# Substitutions in an antibody Fv against a cupredoxin domain-containing protein

The target was a cupredoxin domain-containing protein from Actinomycetes.

Target sequence: MTITVHVGAVVTWTNADQDSHTVTSVPPASQLQSPALNTSGVYRHTFTAAGTYAYLCTIHPFMTGTVVVTR

Starting Fv, with heavy (HC) and light (LC) chains each numbered sequentially: VH: EVQLQQSGPELVKPGASVKMSCKASGYTSTTDYMHWVKQKPGQGLEWIGYINLSDGTIKYNEKFKGKATLTSDKSSSTAYMELSSLTSEDSAVYYCARGLAFEYWGQGTLVTVSA VL: DIVMTQSPATLSVTPGDRVSLSCRASQSVIVFLHWYRQKSHESPRLLIKYATVLESGIPSRFSGSGSGSDFTLSINSVEPEDVGVYYCQNLYGSSLTFGSGTKLEIK

Predicted structure:
């Protein structure tokens, strides 16, 4: 899943699933480092620099995403 | 140290079935997902599917639905794969692998289907 | 359904050479691409994960680059132990496919 936001945006991840998930930057990036989010768990991050930020769930294969941050 | 130990080689006849095992041991911070990969002699790698050792959730590569059946035993940390209706096209080494980037691989199980 | 195309199919080199192996995805996988080496009669071994990250225990002569659909594995000074077949793999969306491999040989 890819979303696009402007610099300064706060992105909120909400776990709507029964399973736990994480929001974790793809190495070598480290900006996103959520704990395990149980059902209804929330993780927020403010993006202050333009760029493309790939992330994954460290628990489930195939669960990946991207945030594109524009000026 | 994570280790994946697979069952020994199998020589089987066409039309039969075979069931092989992959036992996980050692400490790991990786996921509970066990993947299976096929490699025919002298050829590349083909993903078969995965099974979650904790809850039994399964995903198959569509090409292997009806050919491969994945099961697991949580208490022994063992995944199983059964191949049915064997033909010569099923002769291959079968690997189990674990980790988000397949950091850990078993040693492989050779299956030879011989008439 | 992401097809991974590797080139060349075979690469014959002299120890000490710098080599580059190419992997192209039929559509963008962003950075969700991994590289493995398989020595004769052995299981594959992870070398590079997420296109550029060197796996623990892998010699620093190995490196990865690229993003999107074009990726390169580099060995800056080939050693005899590097003989084997190199595979790239994507794990993106619902796709998990391997490339056809590049065989690295010593002349």
């Amino acid at each position: 899943m890819t979303i696009t936001v402007h610099v300064g945006a706060v992105v909120t991840w909400t776990n709507a699933d029964q399973d736990s998930h994480t929001v974790t930057s793809v190495p070598p990036a480290s900006q996103l480092q959520s704990p395990a989010l149980n059902t209804s768990g929330v993780y927020r991050h403010t993006f202050t620099a333009a760029g493309t930020y790939a992330y994954l769930c460290t628990i489930h294969p195939f669960m990946t995403g991207t945030v594109v941050v524009t000026r | 140290e994570v280790q994946l130990q697979q069952s020994g080689p199998e020589l089987v006849k066409p039309g039969a079935s075979v069931k092989m095992s992959c036992k996980a041991s050692g400490y790991t911070s990786t996921t509970d997902y066990m993947h299976w990969v096929k490699q025919k002699p002298g050829q590349g790698l083909e993903w078969i599917g995965y099974i979650n050792l904790s809850d039994g959730t399964i995903k198959y590569n569509e090409k292997f639905k009806g050919k491969a059946t994945l099961t697991s035993d949580k208490s022994s940390s063992t995944a199983y794969m059964e191949l049915s209706s064997l033909t010569s096209e099923d002769s291959a080494v079968y690997y189990c692998a674990r980790g988000l980037a397949f950091e850990y691989w078993g040693q492989g199980t050779l299956v030879t289907v011989s008439a | 359904d992401i097809v991974m195309t590797q080139s060349p199919a075979t690469l014959s080199v002299t120890p000490g050479d710098r080599v580059s192996l190419s992997c192209r995805a039929s559509q963008s996988v962003i950075v969700f691409l991994h590289w493995y080496r398989q020595k004769s009669h052995e299981s594959p071994r992870l070398l590079i994960k997420y296109a550029t990250v060197l796996e623990s225990g892998i010699p620093s002569r190995f490196s990865g680059s690229g993003s999107g659909s074009d990726f390169t594995l580099s060995i800056n000074s080939v050693e005899p132990e590097d003989v084997g077949v190199y595979y790239c793999q994507n794990l993106y969306g619902s796709s998990l496919t391997f490339g056809s491999g590049t065989k690295l040989e010593i002349k």

All structures and binding outcomes described here were computed rather than measured.

## The light-chain loops and CDR-H3

For the LC V31P, L91T and S94G variant, predicted affinity declined relative to the starting design, the first reference. LC V31 in CDR-L1 had rested on target V26, while in CDR-L3, L91 lay against target F62 and S94 grazed it. The candidate could not be placed reliably, leaving the cause open.

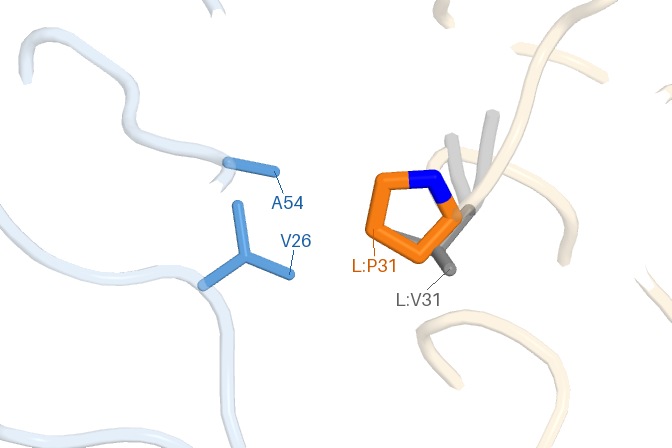
LC V31P near target V26 and A54, with the old side chain gray, the new one orange and target residues blue. Dashes in these pictures mark polar contacts in a single prediction; the discussion ignores those that don't recur across predictions.

When HC L100I and LC L96I were applied, binding was predicted to weaken. HC L100 in CDR-H3 had met target T58, and LC L96 in CDR-L3 had met target F62. The new pose was uncertain, but isoleucine branches nearer the backbone than leucine and may have fitted either site poorly.

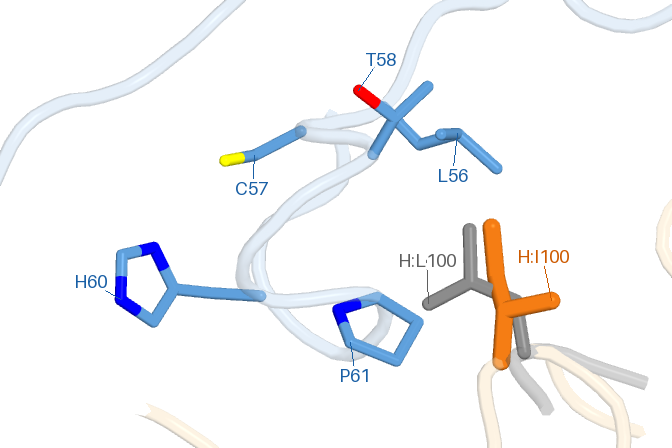
HC L100I beside target L56, T58 and P61.

The predicted affinity class for HC Y33M and L100F with LC G93S was severely compromised. HC Y33 in CDR-H1 had covered target H60 and P61, and LC G93 in CDR-L3 had skimmed target F62 and T64. Added bulk at HC 100 or LC 93 may have caused crowding, though no dependable pose emerged.

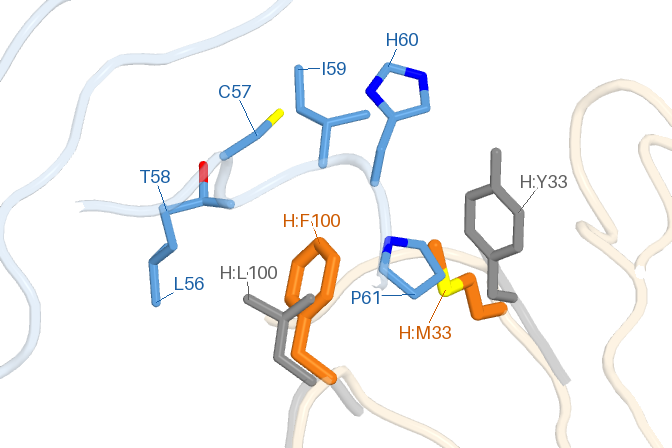
HC L100F and Y33M near target T58, H60 and P61, with the variant overlaid on the earlier pose.

HC L100F with LC L91F was expected to weaken binding greatly. Rigid rings replaced the leucines facing target T58 and F62. They may have been too large, but the modelled placement was too doubtful to tell.

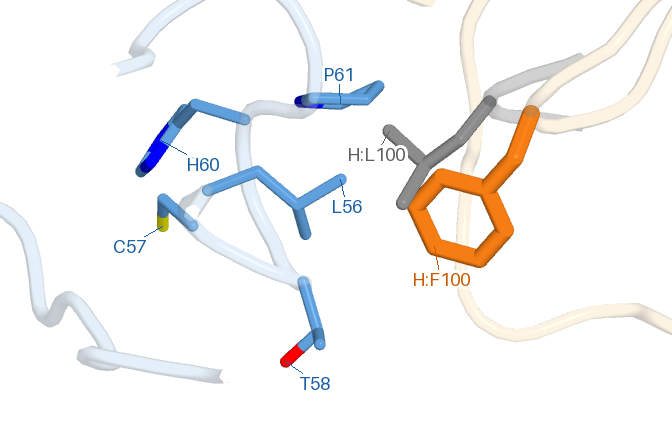
HC L100F beside target L56, T58 and P61.

For the LC V31L and F32E variant, predicted affinity fell sharply. In CDR-L1, V31 had touched target V26, and F32 had spanned target V26, A54, L56 and T64. No trustworthy pose remained, plausibly because charged glutamate suits this largely nonpolar patch poorly.

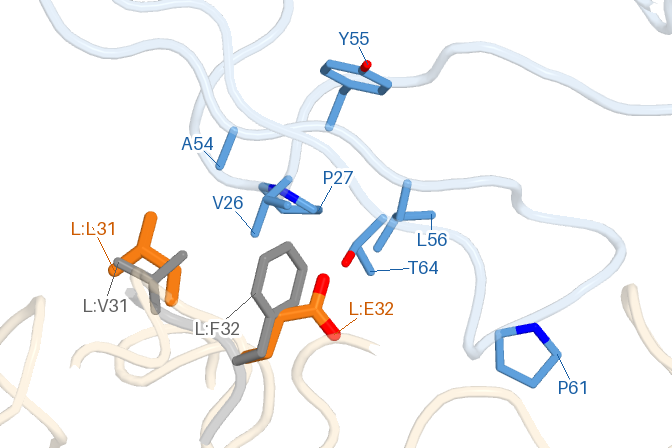
LC F32E and V31L near target V26, A54, L56 and T64.

## The heavy-chain loops and their light-chain neighbors

With HC T31W and L100M applied, binding was predicted to weaken greatly. HC T31 in CDR-H1 had only brushed target I59. Either the bulky tryptophan or the flexible methionine replacing the leucine on target T58 could have been responsible, and the pose was unresolved.

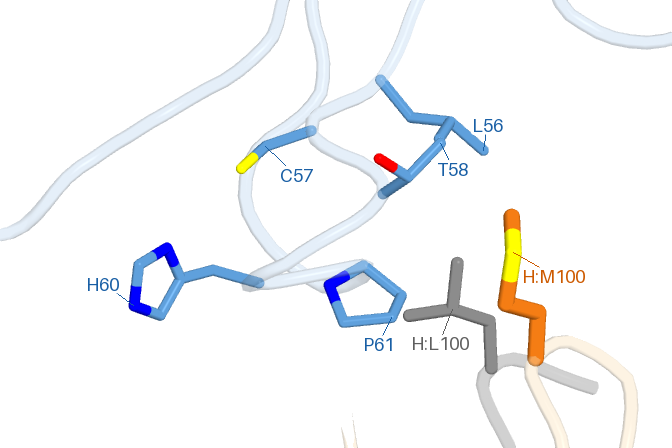
HC L100M beside target L56, T58 and P61.

The predicted affinity class for HC Y33I and D55Y was greatly improved. HC I33 kept the contact with target P61 but gave up H60. In CDR-H2, D55 had sat near the like-charged target D19, whereas the new tyrosine lay against target I59. HC N52 also gained a hydrogen bond to that residue's backbone. Trading repulsion for nonpolar contact probably helped, although neither substitution was tested alone. This candidate became the reference.

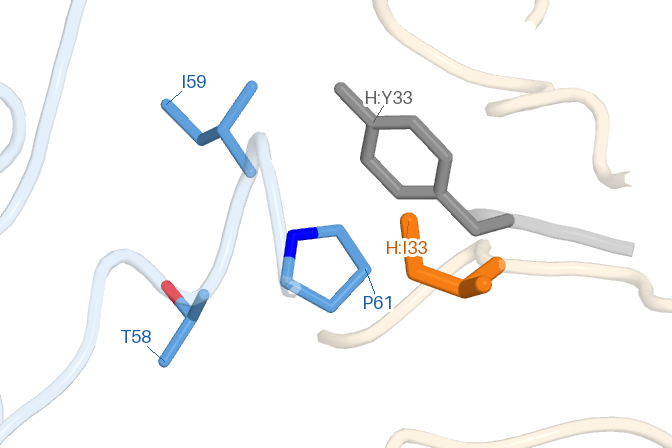
HC Y33I near target T58, I59 and P61, with the old binder overlaid on the new pose.

HC L100S with LC F32L was expected to weaken binding substantially. In the reference, HC L100 reached target L56, T58 and P61, while LC F32 still covered its patch. Both replacements offered less nonpolar surface, which may explain why no reliable pose was found.

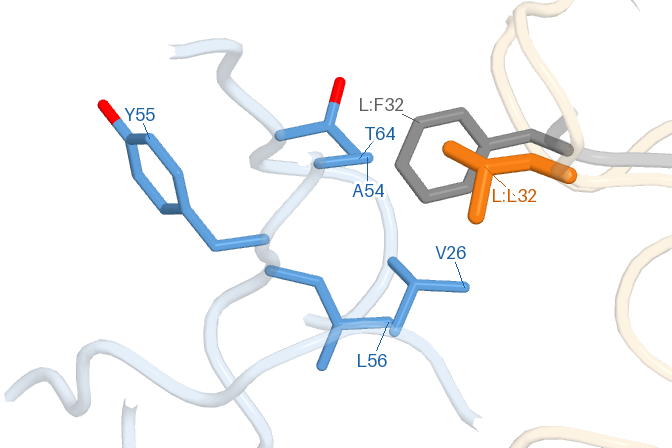
LC F32L near target V26, A54, L56 and T64.

For HC T31N and Y50L with LC S94G, predicted affinity improved. HC N31 turned a faint contact with target T58 into a hydrogen bond to its backbone. In CDR-H2, L50 retained target F62 but not P61. LC G94 formed a backbone-to-backbone hydrogen bond with target F62, and the LC G93 backbone bonded to target T64, perhaps helped by glycine's flexibility. These gains apparently outweighed the loss of HC W47 and LC L96 from target F62, and of LC Y50 from target L56. All three substitutions entered the reference.

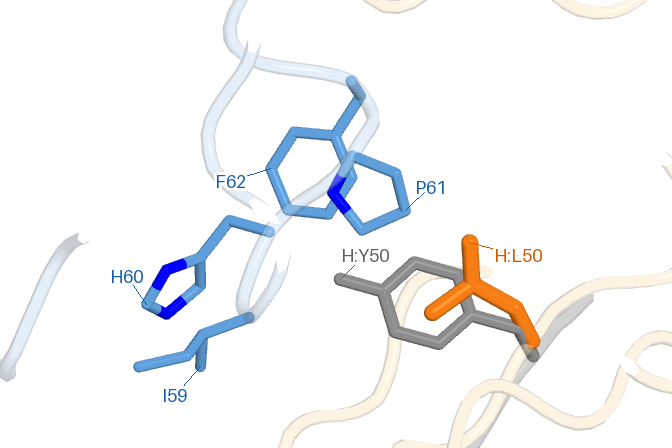
HC Y50L near target P61 and F62.

When LC F32G and V53T were applied, binding was predicted to weaken markedly. Glycine left the F32 patch without steady contact from that position. In CDR-L2, V53 had rested on target P27 and P28, but threonine only grazed P28. LC V31 picked up target V26 and T64, evidently too little to compensate, and the LC G93 hydrogen bond disappeared.

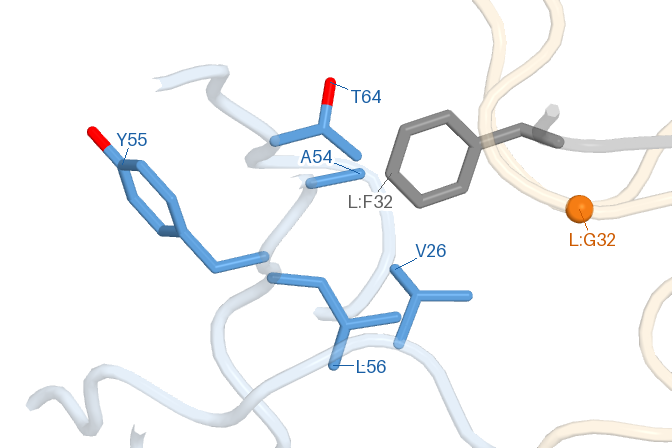
LC F32G near target V26, A54, L56 and T64.

The predicted affinity class for HC L100V with LC Y50L was heavily compromised. HC L100 had met target T58 and P61, and LC Y50 in CDR-L2 had covered target V26 and P27. The smaller replacements may have left gaps, though their placement was uncertain.

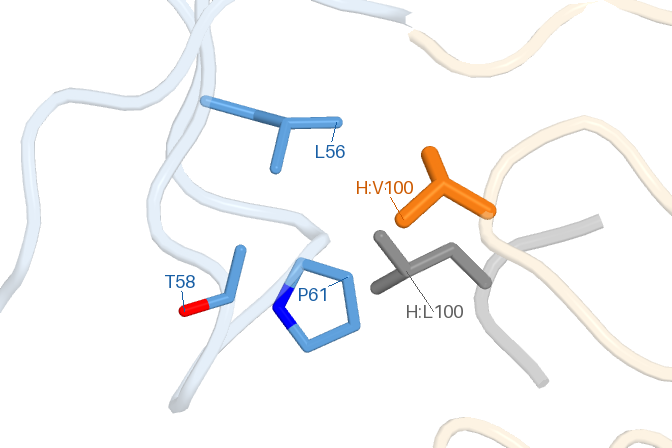
HC L100V beside target L56, T58 and P61.

## CDR-H2, CDR-L3 and the surrounding contacts

HC T57V with LC L91T was expected to improve binding. In CDR-H2, T57 had touched target H60, and valine, with a methyl in place of the hydroxyl, reached F62 as well. LC 91 only skimmed target P61 and T64 before and after, so the valine seemed the likelier contributor. HC L100 lost target T58. Both substitutions were carried into the reference.

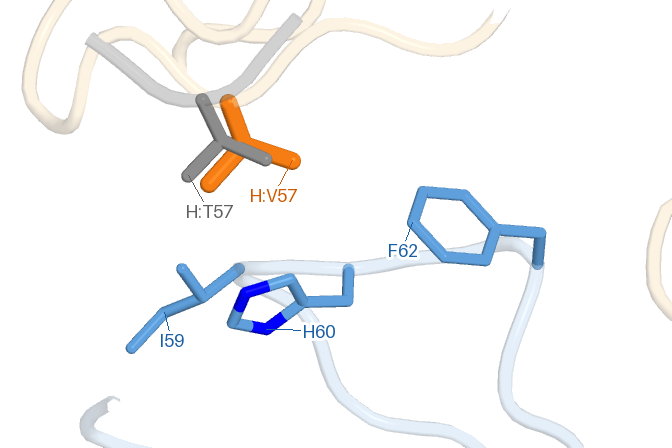
HC T57V near target I59, H60 and F62.

For the HC Y55L and V57S variant, predicted affinity declined. Leucine only brushed target I59, while serine grazed target H60 and lost F62. HC L100 regained target T58, but the smaller CDR-H2 side chains apparently covered too little of this loop.

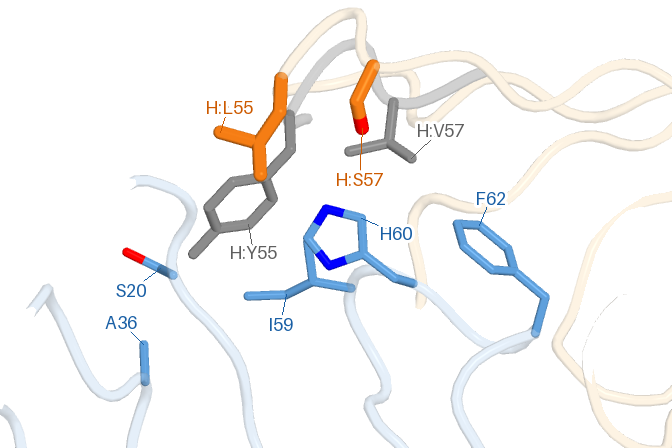
HC V57S and Y55L near target I59, H60 and F62.

With LC G93P and G94S applied, binding was predicted to weaken greatly. The hydrogen bond from LC 93 to target T64 vanished, as did the light touch of LC 94 on target F62 and the contact of LC Y92 with target T64. Proline restricts the backbone and lacks an amide hydrogen, either of which could have disturbed CDR-L3.

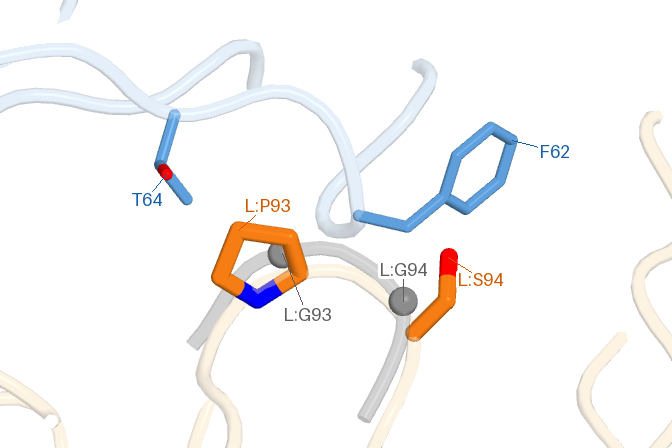
LC G93P and G94S near target F62 and T64.

The predicted affinity class for HC V57P with LC V53K and G94R was severely compromised. HC P57 kept target H60 but exchanged F62 for I59, and LC K53 kept target P27 but lost P28. LC R94 found no steady partner, and the LC G93 hydrogen bond was lost. Long, charged side chains seemed ill suited to these nonpolar surroundings.

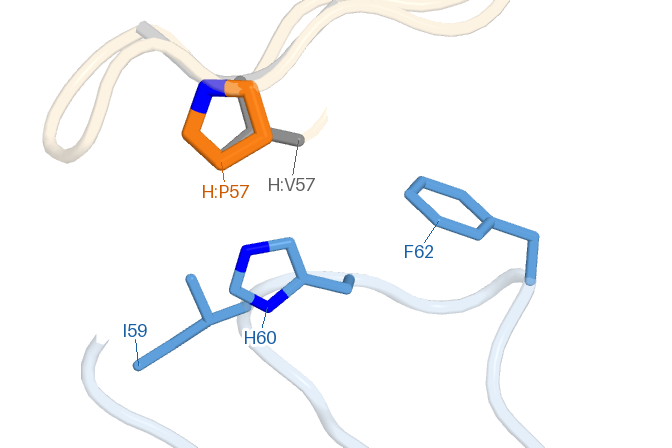
HC V57P near target I59, H60 and F62.

HC I33M with LC Y50F was expected to weaken binding substantially. HC M33 still met target P61, and LC F50 still met target V26 and P27. The unchanged contacts did not explain the drop.

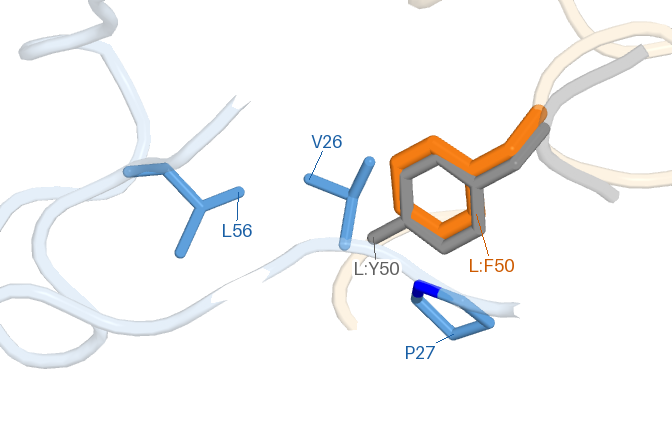
LC Y50F near target V26, P27 and L56.

For HC K59V with LC G93T, predicted affinity fell sharply. HC 59 in CDR-H2 stayed on target F62, but LC T93 lost the hydrogen bond to target T64. HC W47 and LC L96 returned to target F62 as HC V57 left it. As with proline, a side chain at LC 93 may have disfavored the backbone shape that glycine allowed.

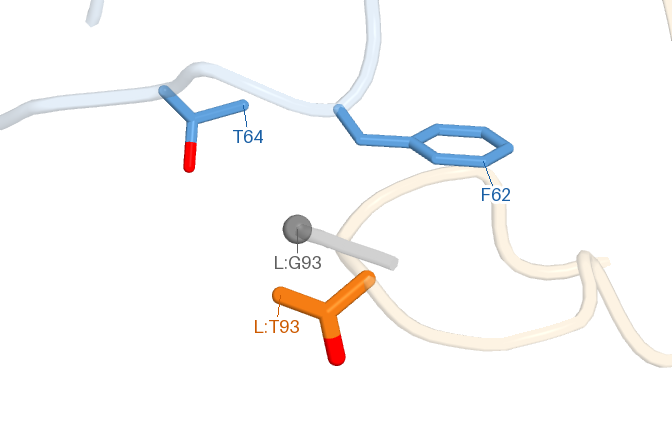
LC G93T near target F62 and T64.

When HC N31T and LC I30T were applied, binding was predicted to persist essentially unchanged. HC T31 rested against target T58 instead of hydrogen bonding to it, suggesting that the bond was dispensable. LC 30 in CDR-L1 still skimmed target A54 and T66 but no longer T52, and LC Y92 lost target T64. The reference was retained.

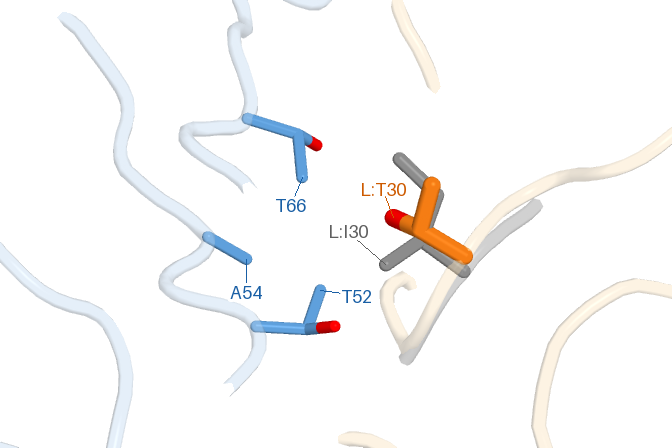
LC I30T near target T52, A54 and T66.

## The interface as a whole

The best design carried HC T31N, Y33I, Y50L, D55Y and T57V with LC L91T and S94G. It had a confidently modelled interface and was predicted to bind far better than the starting Fv.

Final sequence: VH: EVQLQQSGPELVKPGASVKMSCKASGYTSTNDIMHWVKQKPGQGLEWIGLINLSYGVIKYNEKFKGKATLTSDKSSSTAYMELSSLTSEDSAVYYCARGLAFEYWGQGTLVTVSA VL: DIVMTQSPATLSVTPGDRVSLSCRASQSVIVFLHWYRQKSHESPRLLIKYATVLESGIPSRFSGSGSGSDFTLSINSVEPEDVGVYYCQNTYGGSLTFGSGTKLEIK

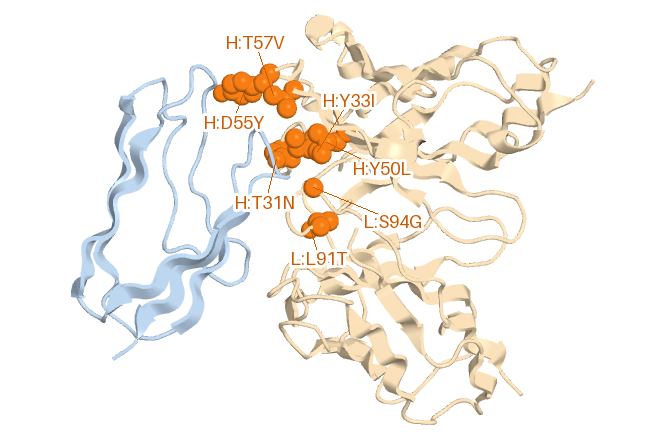
The final complex, with the target pale blue, the binder pale orange and the side chains that differ from the start as orange spheres.

Because substitutions always came in groups, preferences at single positions remain inferences. On the target loop from T58 to F62, the predictions favored mostly nonpolar coverage: tyrosine at HC 55 on I59, valine at HC 57 on H60 and F62, and isoleucine at HC 33 and leucine at HC 50 around P61. HC N52 added a hydrogen bond to the target backbone, while HC 31 accepted asparagine or threonine. Every candidate that replaced HC L100, which finally lay on target L56 and P61, fared worse.

On the light-chain side, the predictions favored phenylalanine at LC 32 over target V26, A54, L56 and T64, with LC Y50 and V53 covering target V26 to P28. Glycines at LC 93 and 94 appeared to let the backbone approach target T64 and F62. The models argued against negative charge near target D19, charged or smaller residues on the nonpolar patches, and any side chain at LC 93.